Interviewer: The target is an HTH cro/C1-type domain-containing protein from a Phycisphaerales bacterium.

Target sequence: MTVSEQLRKAIEDCGLSRFELAKRSGVAESVLSRFVVSGRELRSGNLDQLCKTLGLRLAPAKPAKRGKGQ

Starting nanobody, numbered sequentially like the target: QVKLQQSGGGLVQPGGSLRLSCAASESLSGIIIYGWYRQAPGNQRELVATILGDGSTYYADSVKGRFTISRDNAKNTVYLQMNNLEPGDTAVYYCNLIHISTSGEYGNYWGQGTQVTVSS

In silico complex, binder last:
């Protein structure tokens, strides 16, 4: 799942309205709508603010391993 | 496959307090967003409180100053402390967990629901 796909799902599922999310992130509601509904890309500054607001950050990818209990 | 087990509901008088708990069935790494929602009969489910991955919180206006969301990562548990309860708080309360694993897998999990009844 890509970073954009993860972010779209988190925006959809986090429970905050687009108005509240826009207010917290500083990203305009219209930009949020185009990103979530129309699949348009975000400029990196908007991506940064949305991830900060939701508490999301990049981490190095790790493949799933069998046998780990965590 | 992650399961959320809720506890802590019940019947209280107006002005009383309850603490709801919601425990995940396994230890999770990655980004975790918890939410509490409620649904009264005849109404749509509504967001009550959220604690985001950075630890910041959001509260619905109807519960601000009375409810507190918190989490204990060592116990994989989220709590909702509900103080000064009112009859309008009567509902089934659901916990929600959003998990983004370090491998990029997305999970959205819901608890079974816990009845809270505030009755004079």
């Amino acid at each position: 799942m890509t970073v954009s796909e993860q972010l779209r799902k988190a925006i959809e599922d986090c429970g905050l309205s687009r108005f509240e999310l826009a207010k917290r992130s500083g990203v305009a509601e219209s930009v949020l709508s185009r990103f979530v509904v129309s699949g348009r890309e975000l400029r990196s500054g908007n991506l940064d603010q949305l991830c900060k607001t939701l508490g999301l950050r990049l981490a190095p990818a790790k493949p799933a391993k069998r046998g780990k209990g965590q | 496959q992650v399961k959320l087990q809720q506890s802590g509901g019940g019947l209280v008088q107006p002005g009383g307090s309850l603490r709801l708990s919601c425990a995940a069935s396994e230890s999770l790494s990655g980004i975790i967003i918890y939410g509490w929602y409620r649904q009264a009969p005849g109404n749509q489910r509504e967001l009550v409180a959220t604690i985001l991955g950075d630890g910041s919180t959001y509260y619905a206006d109807s519960v601000k100053g009375r409810f507190t969301i918190s989490r204990d990562n060592a116990k994989n548990t989220v709590y909702l402390q509900m103080n000064n309860l009112e009859p309008g708080d009567t509902a089934v309360y659901y916990c929600n967990l959003i998990h983004i694993s370090t491998s990029g897998e997305y999970g959205n999990y819901w608890g079974q629901g816990t009845q809270v009844t505030v009755s004079s």

Designer: Every structure and binding outcome here is computed, with no measured affinity behind it.

Interviewer: What is the predicted binding consequence of changing the binder's Y to Q at position 58 and T to Y at position 102?

Designer: A steep decline, with no reliable pose. Y58 in CDR2 lies against target L16, E20 and R24, while T102 in CDR3 makes a backbone hydrogen bond with target K62. Losing the broad ring may matter, but the mutations cannot be separated. We keep the starting design.

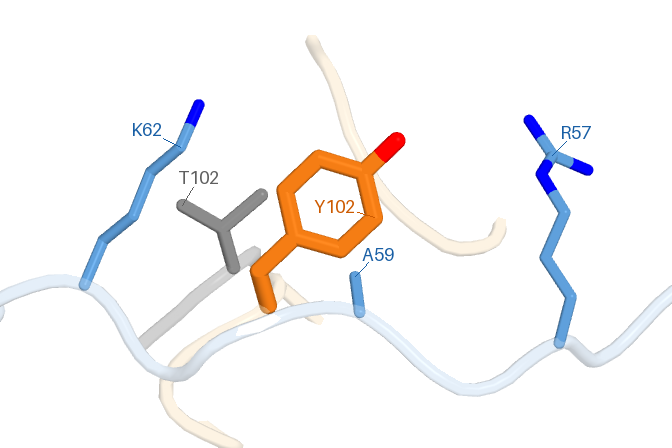
T to Y at position 102 near target R57, A59 and K62, with old side chains gray, new ones orange and target residues blue. Only one of the repeated predictions is pictured each time, with dashes for its possible hydrogen bonds; the description keeps to bonds found in a majority of the models.

Interviewer: What verdict would you give D to G at position 54 with I to A at position 100?

Designer: Favourable; predicted binding goes up. In CDR2, D54 rests on target G55, whereas G54 forms a backbone hydrogen bond with target T53, perhaps through glycine's flexibility. In CDR3, the smaller A100 keeps the contact with target Q6. Either could be responsible, and both enter the working design.

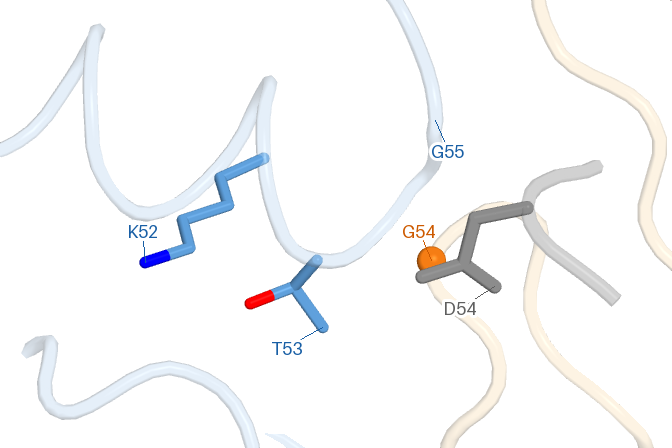
D to G at position 54 beside target K52, T53 and G55.

Interviewer: Does G to E at position 54 with T to W at position 57 weaken the interaction?

Designer: Yes, it is predicted to. E54 gains a salt bridge with target R57 but gives up the backbone bond to target T53. W57 merely preserves threonine's backbone bond to target R24. The new charge pair apparently cannot offset the losses, so we drop both.

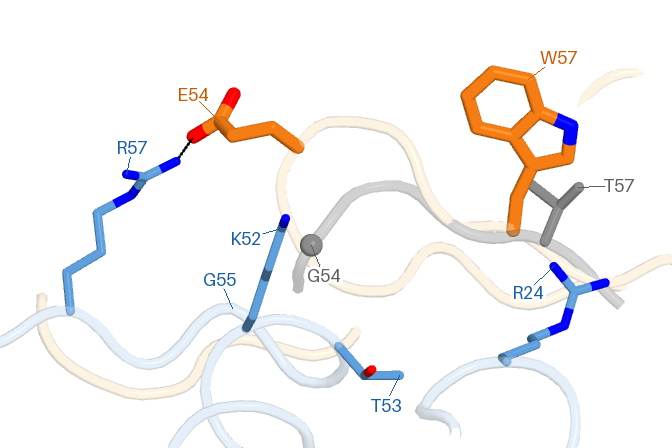
G to E at position 54 and T to W at position 57 near target R24, T53 and R57.

Interviewer: Could G to S at position 30 with Y to L at position 106 give a tighter hold?

Designer: No, a far looser predicted hold, without a dependable pose. G30 in CDR1 only grazes target G55, but Y106 in CDR3 covers target M1, K9 and A10 and hydrogen-bonds to the target's D13 and K9 backbone. Leucine lacks the ring and hydroxyl, making it the likelier culprit. Neither stays.

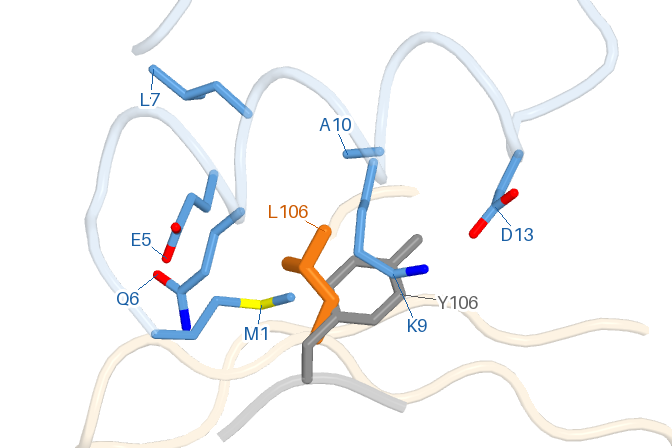
Y to L at position 106, overlaid on the earlier pose near target K9, A10 and D13.

Interviewer: What is predicted for binding with T to P at position 50?

Designer: Decline. T50 in CDR2 sits against target L16, which proline hardly reaches, and neighbouring contacts rearrange. Proline has no backbone NH and may distort this strand. Threonine stays.

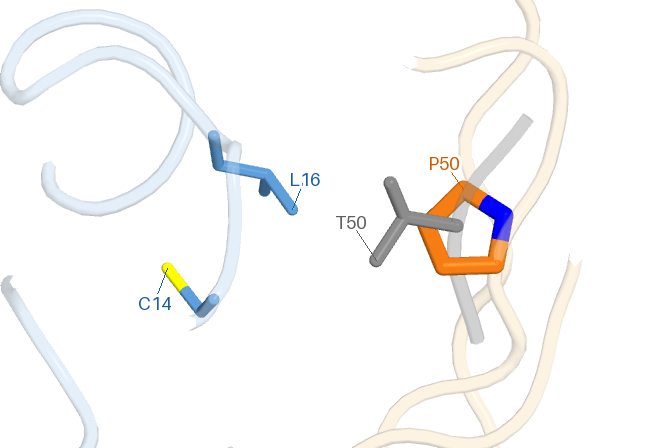
T to P at position 50 beside target C14 and L16.

Interviewer: Your verdict on S to K at position 56?

Designer: Favourable; computed binding rises. This CDR2 serine already touches target R24, and lysine keeps that contact while adding a hydrogen bond to its backbone. The longer reach plausibly helps, despite the like charges. Binder I32 also settles against target L54 and L56, though a few other contacts go. K56 joins the working design.

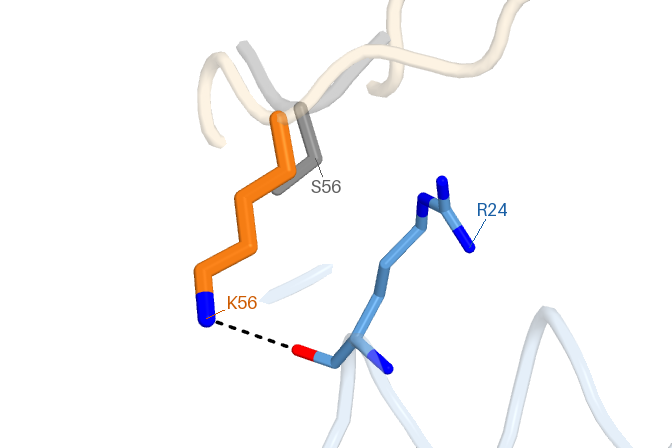
S to K at position 56 beside target R24.

Interviewer: Does I to V at position 33 with H to R at position 99 weaken binding?

Designer: No, the modelled interaction tightens. In CDR1, I33 touches target C14 and L54, while V33 keeps only C14. Neither residue at CDR3 position 99 touches the target consistently, and binder E105 loses a backbone bond to target Q6. The contacts do not explain the gain, but both mutations carry forward.

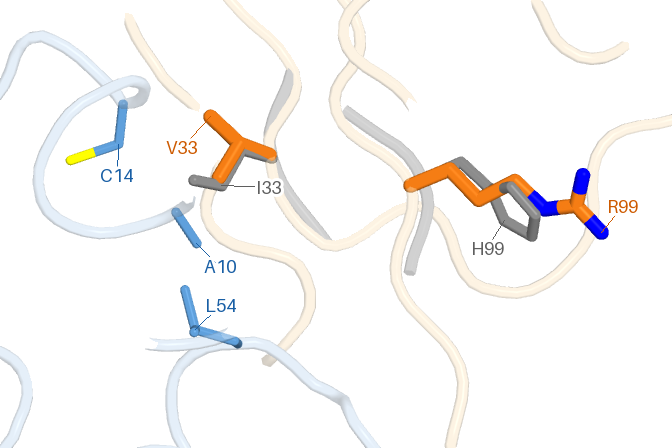
I to V at position 33 and H to R at position 99, with target A10, C14 and L54.

Interviewer: Could V to W at position 33 with K to W at position 56 tighten the hold?

Designer: No, the predicted hold is much looser, and the placement uncertain. Tryptophan may be too bulky where V33 meets target C14, and at position 56 it removes the lysine that bonds to target R24. We retain valine and lysine.

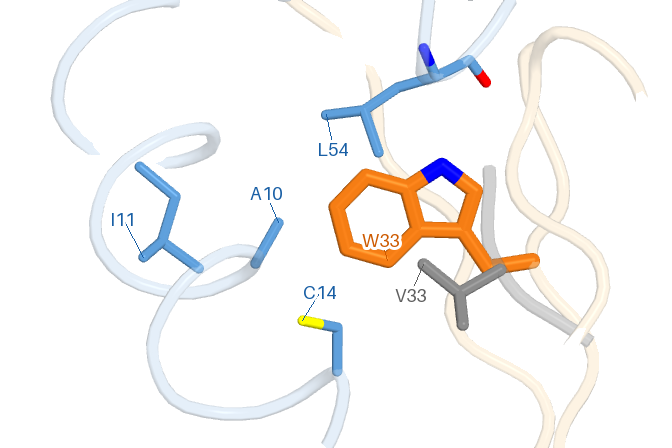
V to W at position 33, overlaid on the earlier pose near target A10, C14 and L54.

Interviewer: What is the binding consequence of G to Y at position 54 alone?

Designer: A large predicted decline. The backbone bond to target T53 disappears, and tyrosine only brushes target K52 and R57. Binder L52 and K56 also lose interactions with target R24. A side chain here seems to unsettle the wider loop, so glycine stays.

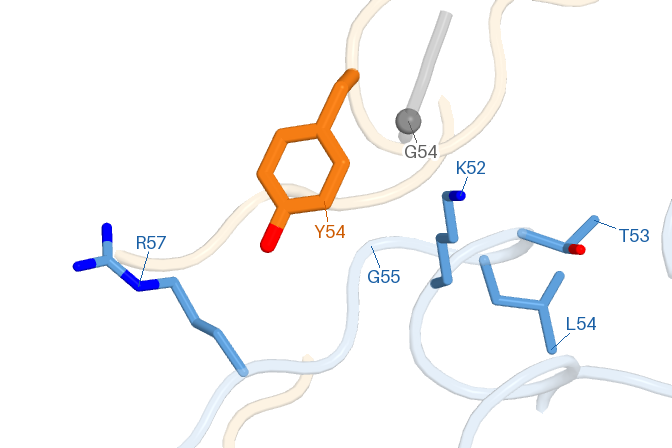
G to Y at position 54 near target K52, T53 and R57.

Interviewer: How would you judge L to F at position 52?

Designer: Unfavourable; predicted binding goes down. L52 in CDR2 nestles against target L16, R24 and T53. Phenylalanine keeps those and adds target L21 and L54, so the contacts alone do not explain it. Perhaps the rigid ring fits less comfortably. We keep leucine.

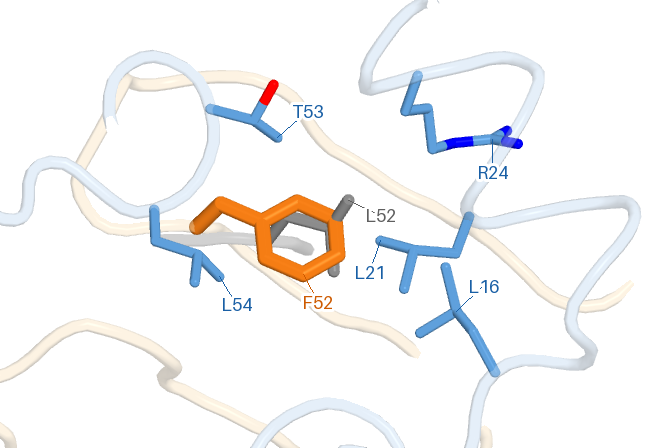
L to F at position 52 among target L16, L21, R24, T53 and L54.

Interviewer: Does I to T at position 98 with A to I at position 100 weaken the interaction?

Designer: Yes, severely in the prediction, leaving no trustworthy pose. I98 in CDR3 leans on target D13, and A100 on target Q6. The starting design binds in the model with I100, so suspicion falls on the smaller, polar T98, though it is not isolated. Both are discarded.

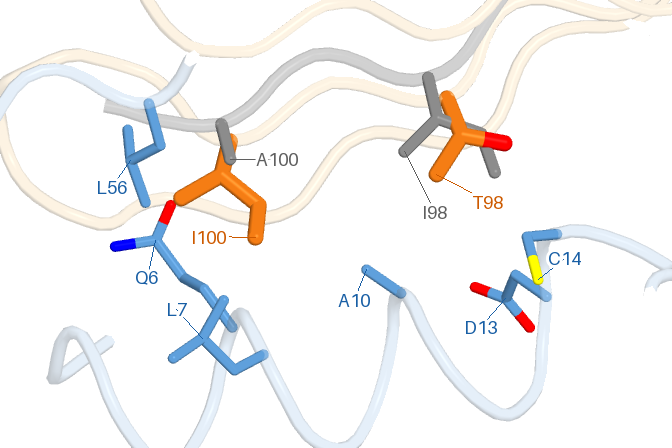
I to T at position 98 and A to I at position 100, overlaid on the earlier pose near target Q6 and D13.

Interviewer: Could G to I at position 54 with Y to I at position 106 strengthen the grip?

Designer: No, the computed grip is far weaker, with no settled pose. Branched isoleucine may hinder the backbone bond to target T53, and it cannot reproduce tyrosine's hydroxyl bonding near target D13. The working design is unchanged.

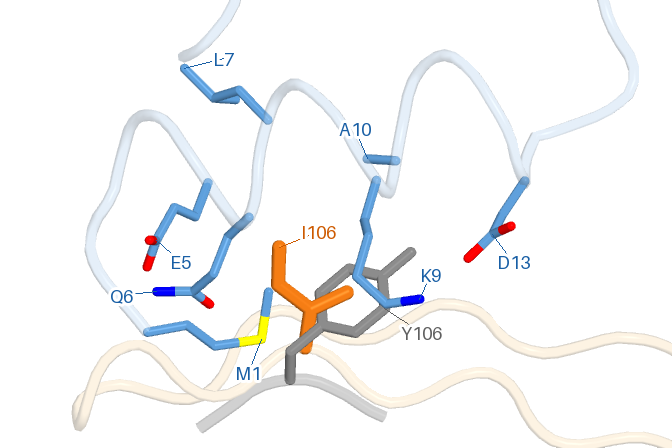
Y to I at position 106, overlaid on the earlier pose near target K9, A10 and D13.

Interviewer: What follows for binding from I to L at position 32 with G to N at position 53?

Designer: A sharp predicted decline, and no credible pose. I32 in CDR1 contacts target L54 and L56, while G53 in CDR2 pairs its backbone with target L54. Altered branching or a less flexible turn could spoil that fit. Neither is kept.

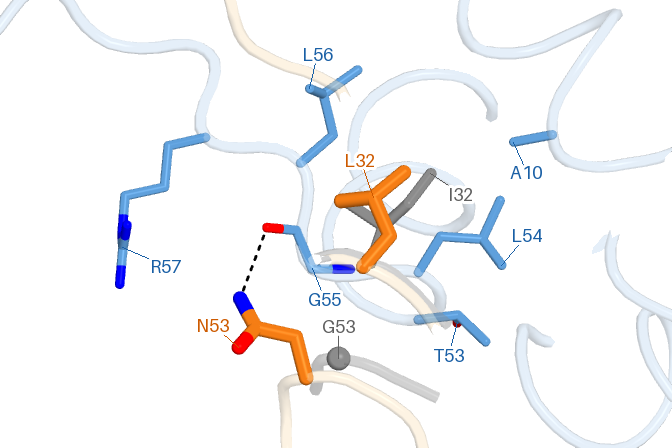
I to L at position 32 and G to N at position 53 near target L54, G55 and L56.

Interviewer: What verdict for K to F at position 56 with Y to P at position 58?

Designer: Strongly unfavourable for predicted binding. F56 still touches target R24 but loses the hydrogen bond. P58 retains target L16 while losing target E20 and R24. Both mutations thin the cover around that arginine, which probably explains the drop. We leave them out.

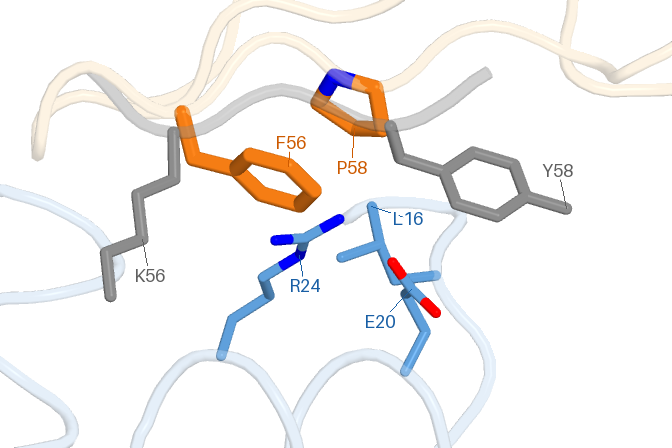
K to F at position 56 and Y to P at position 58 beside target L16, E20 and R24.

Interviewer: Does E to H at position 105 weaken binding?

Designer: Yes, the prediction is much weaker and the pose unreliable. E105 in CDR3 scarcely meets target Q6, so direct contacts offer little explanation. Its charge or its effect on loop shape may matter. Glutamate stays.

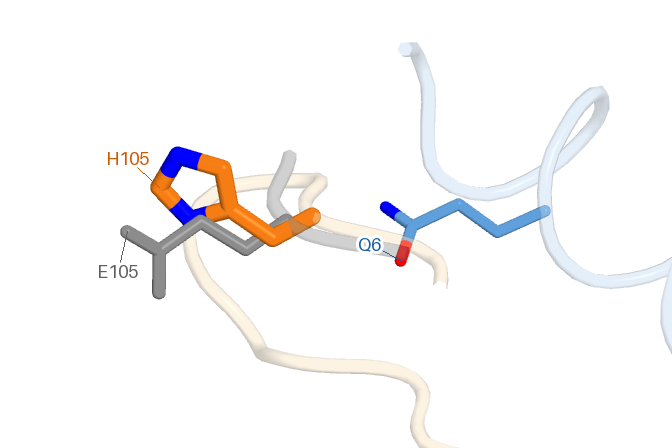
E to H at position 105, overlaid on the earlier pose beside target Q6.

Interviewer: Could I to W at position 32 with G to Q at position 54 give a firmer hold?

Designer: No, a much looser one is expected. W32 keeps target L56 but trades target L54 for G55. Q54 rests on target K52 instead of bonding to target T53, and binder G53 switches its backbone partner from target L54 to T53. The loop seems to slip out of register, and we keep neither.

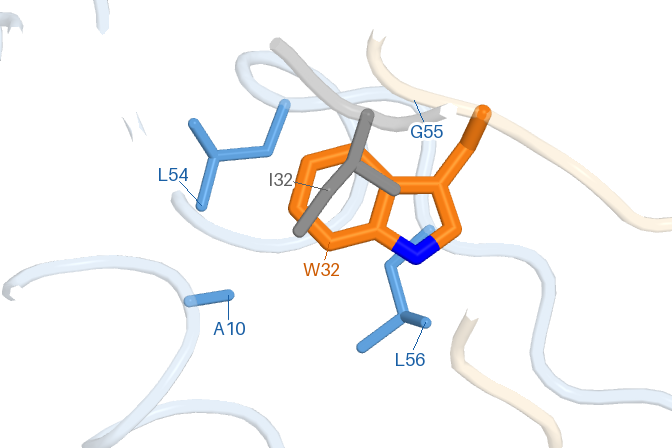
I to W at position 32 near target L54, G55 and L56.

Interviewer: What is the consequence of G to S at position 54 with G to V at position 104?

Designer: A large decline in modelled binding. S54 still hydrogen-bonds to the backbone of target T53, but the backbone-to-backbone pairing is gone. In CDR3, V104 loses glycine's backbone bond with target M1 and only skims target Q6, while binder Y106 loses its bond to target A10. Either mutation could contribute, so both glycines stay.

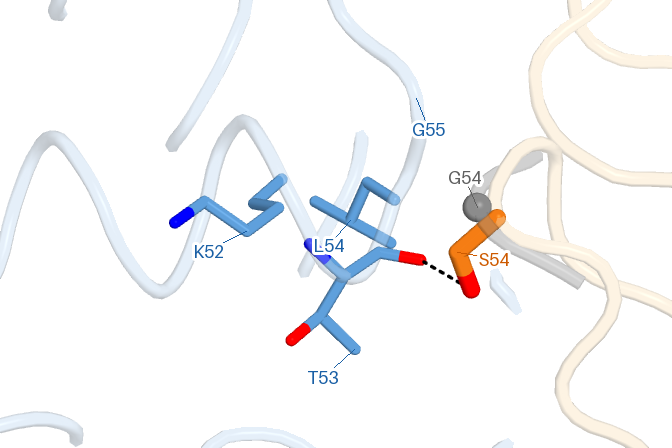
G to S at position 54 near target K52, T53 and G55.

Interviewer: And your verdict on Y to S at position 106?

Designer: Very unfavourable; predicted binding falls and no pose is convincing. Y106 spans target M1, Q6, K9 and A10, bonding to the backbone of the last two and to target D13. Serine offers a hydroxyl without the ring or reach. Since leucine and isoleucine also appear in much weaker variants, tyrosine probably supplies both surface and hydrogen bonding. It stays.

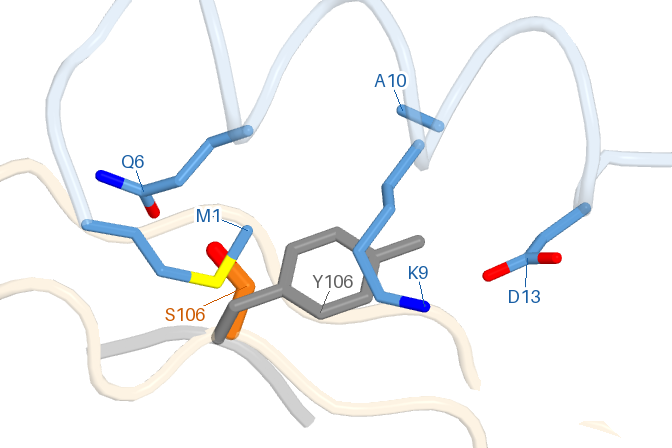
Y to S at position 106, overlaid on the earlier pose near target Q6, K9, A10 and D13.

Interviewer: Which design comes out best overall?

Designer: The working design carrying V33, G54, K56, R99 and A100. It is predicted to bind far better than the start, with a confidently modelled interface.

Final sequence: QVKLQQSGGGLVQPGGSLRLSCAASESLSGIIVYGWYRQAPGNQRELVATILGGGKTYYADSVKGRFTISRDNAKNTVYLQMNNLEPGDTAVYYCNLIRASTSGEYGNYWGQGTQVTVSS

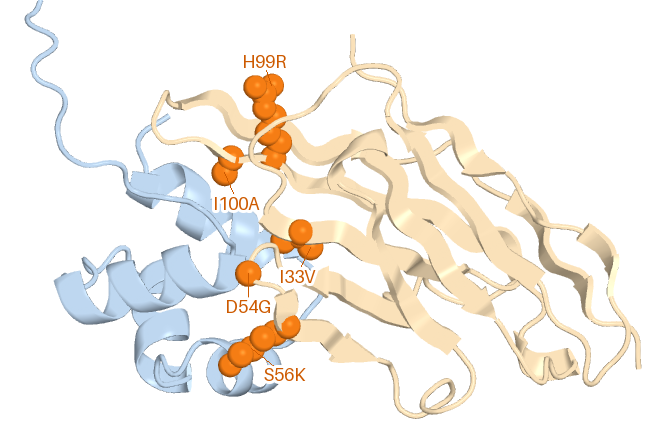
The final complex, with the target pale blue, the binder pale orange and side chains that differ from the start as orange spheres.

Interviewer: What does this target want from a binder?

Designer: The predictions favour tyrosine at binder position 106 against the target helix carrying Q6 to D13, flanked by hydrophobic I98, small A100, flexible G104 and acidic E105. They favour glycines at binder positions 53 and 54, pairing backbones with target L54 and T53. Around target L16 and R24, they favour aliphatic L52, long, hydrogen-bonding K56 and aromatic Y58. Modest branched side chains, I32 and V33, suit the patch formed by target C14, L54 and L56.

They argue against replacing Y106, adding a side chain at 54, and putting proline or extra aromatic bulk into CDR2. Preferences drawn only from paired mutations remain tentative, and extra contacts or a new salt bridge do not guarantee better predicted binding.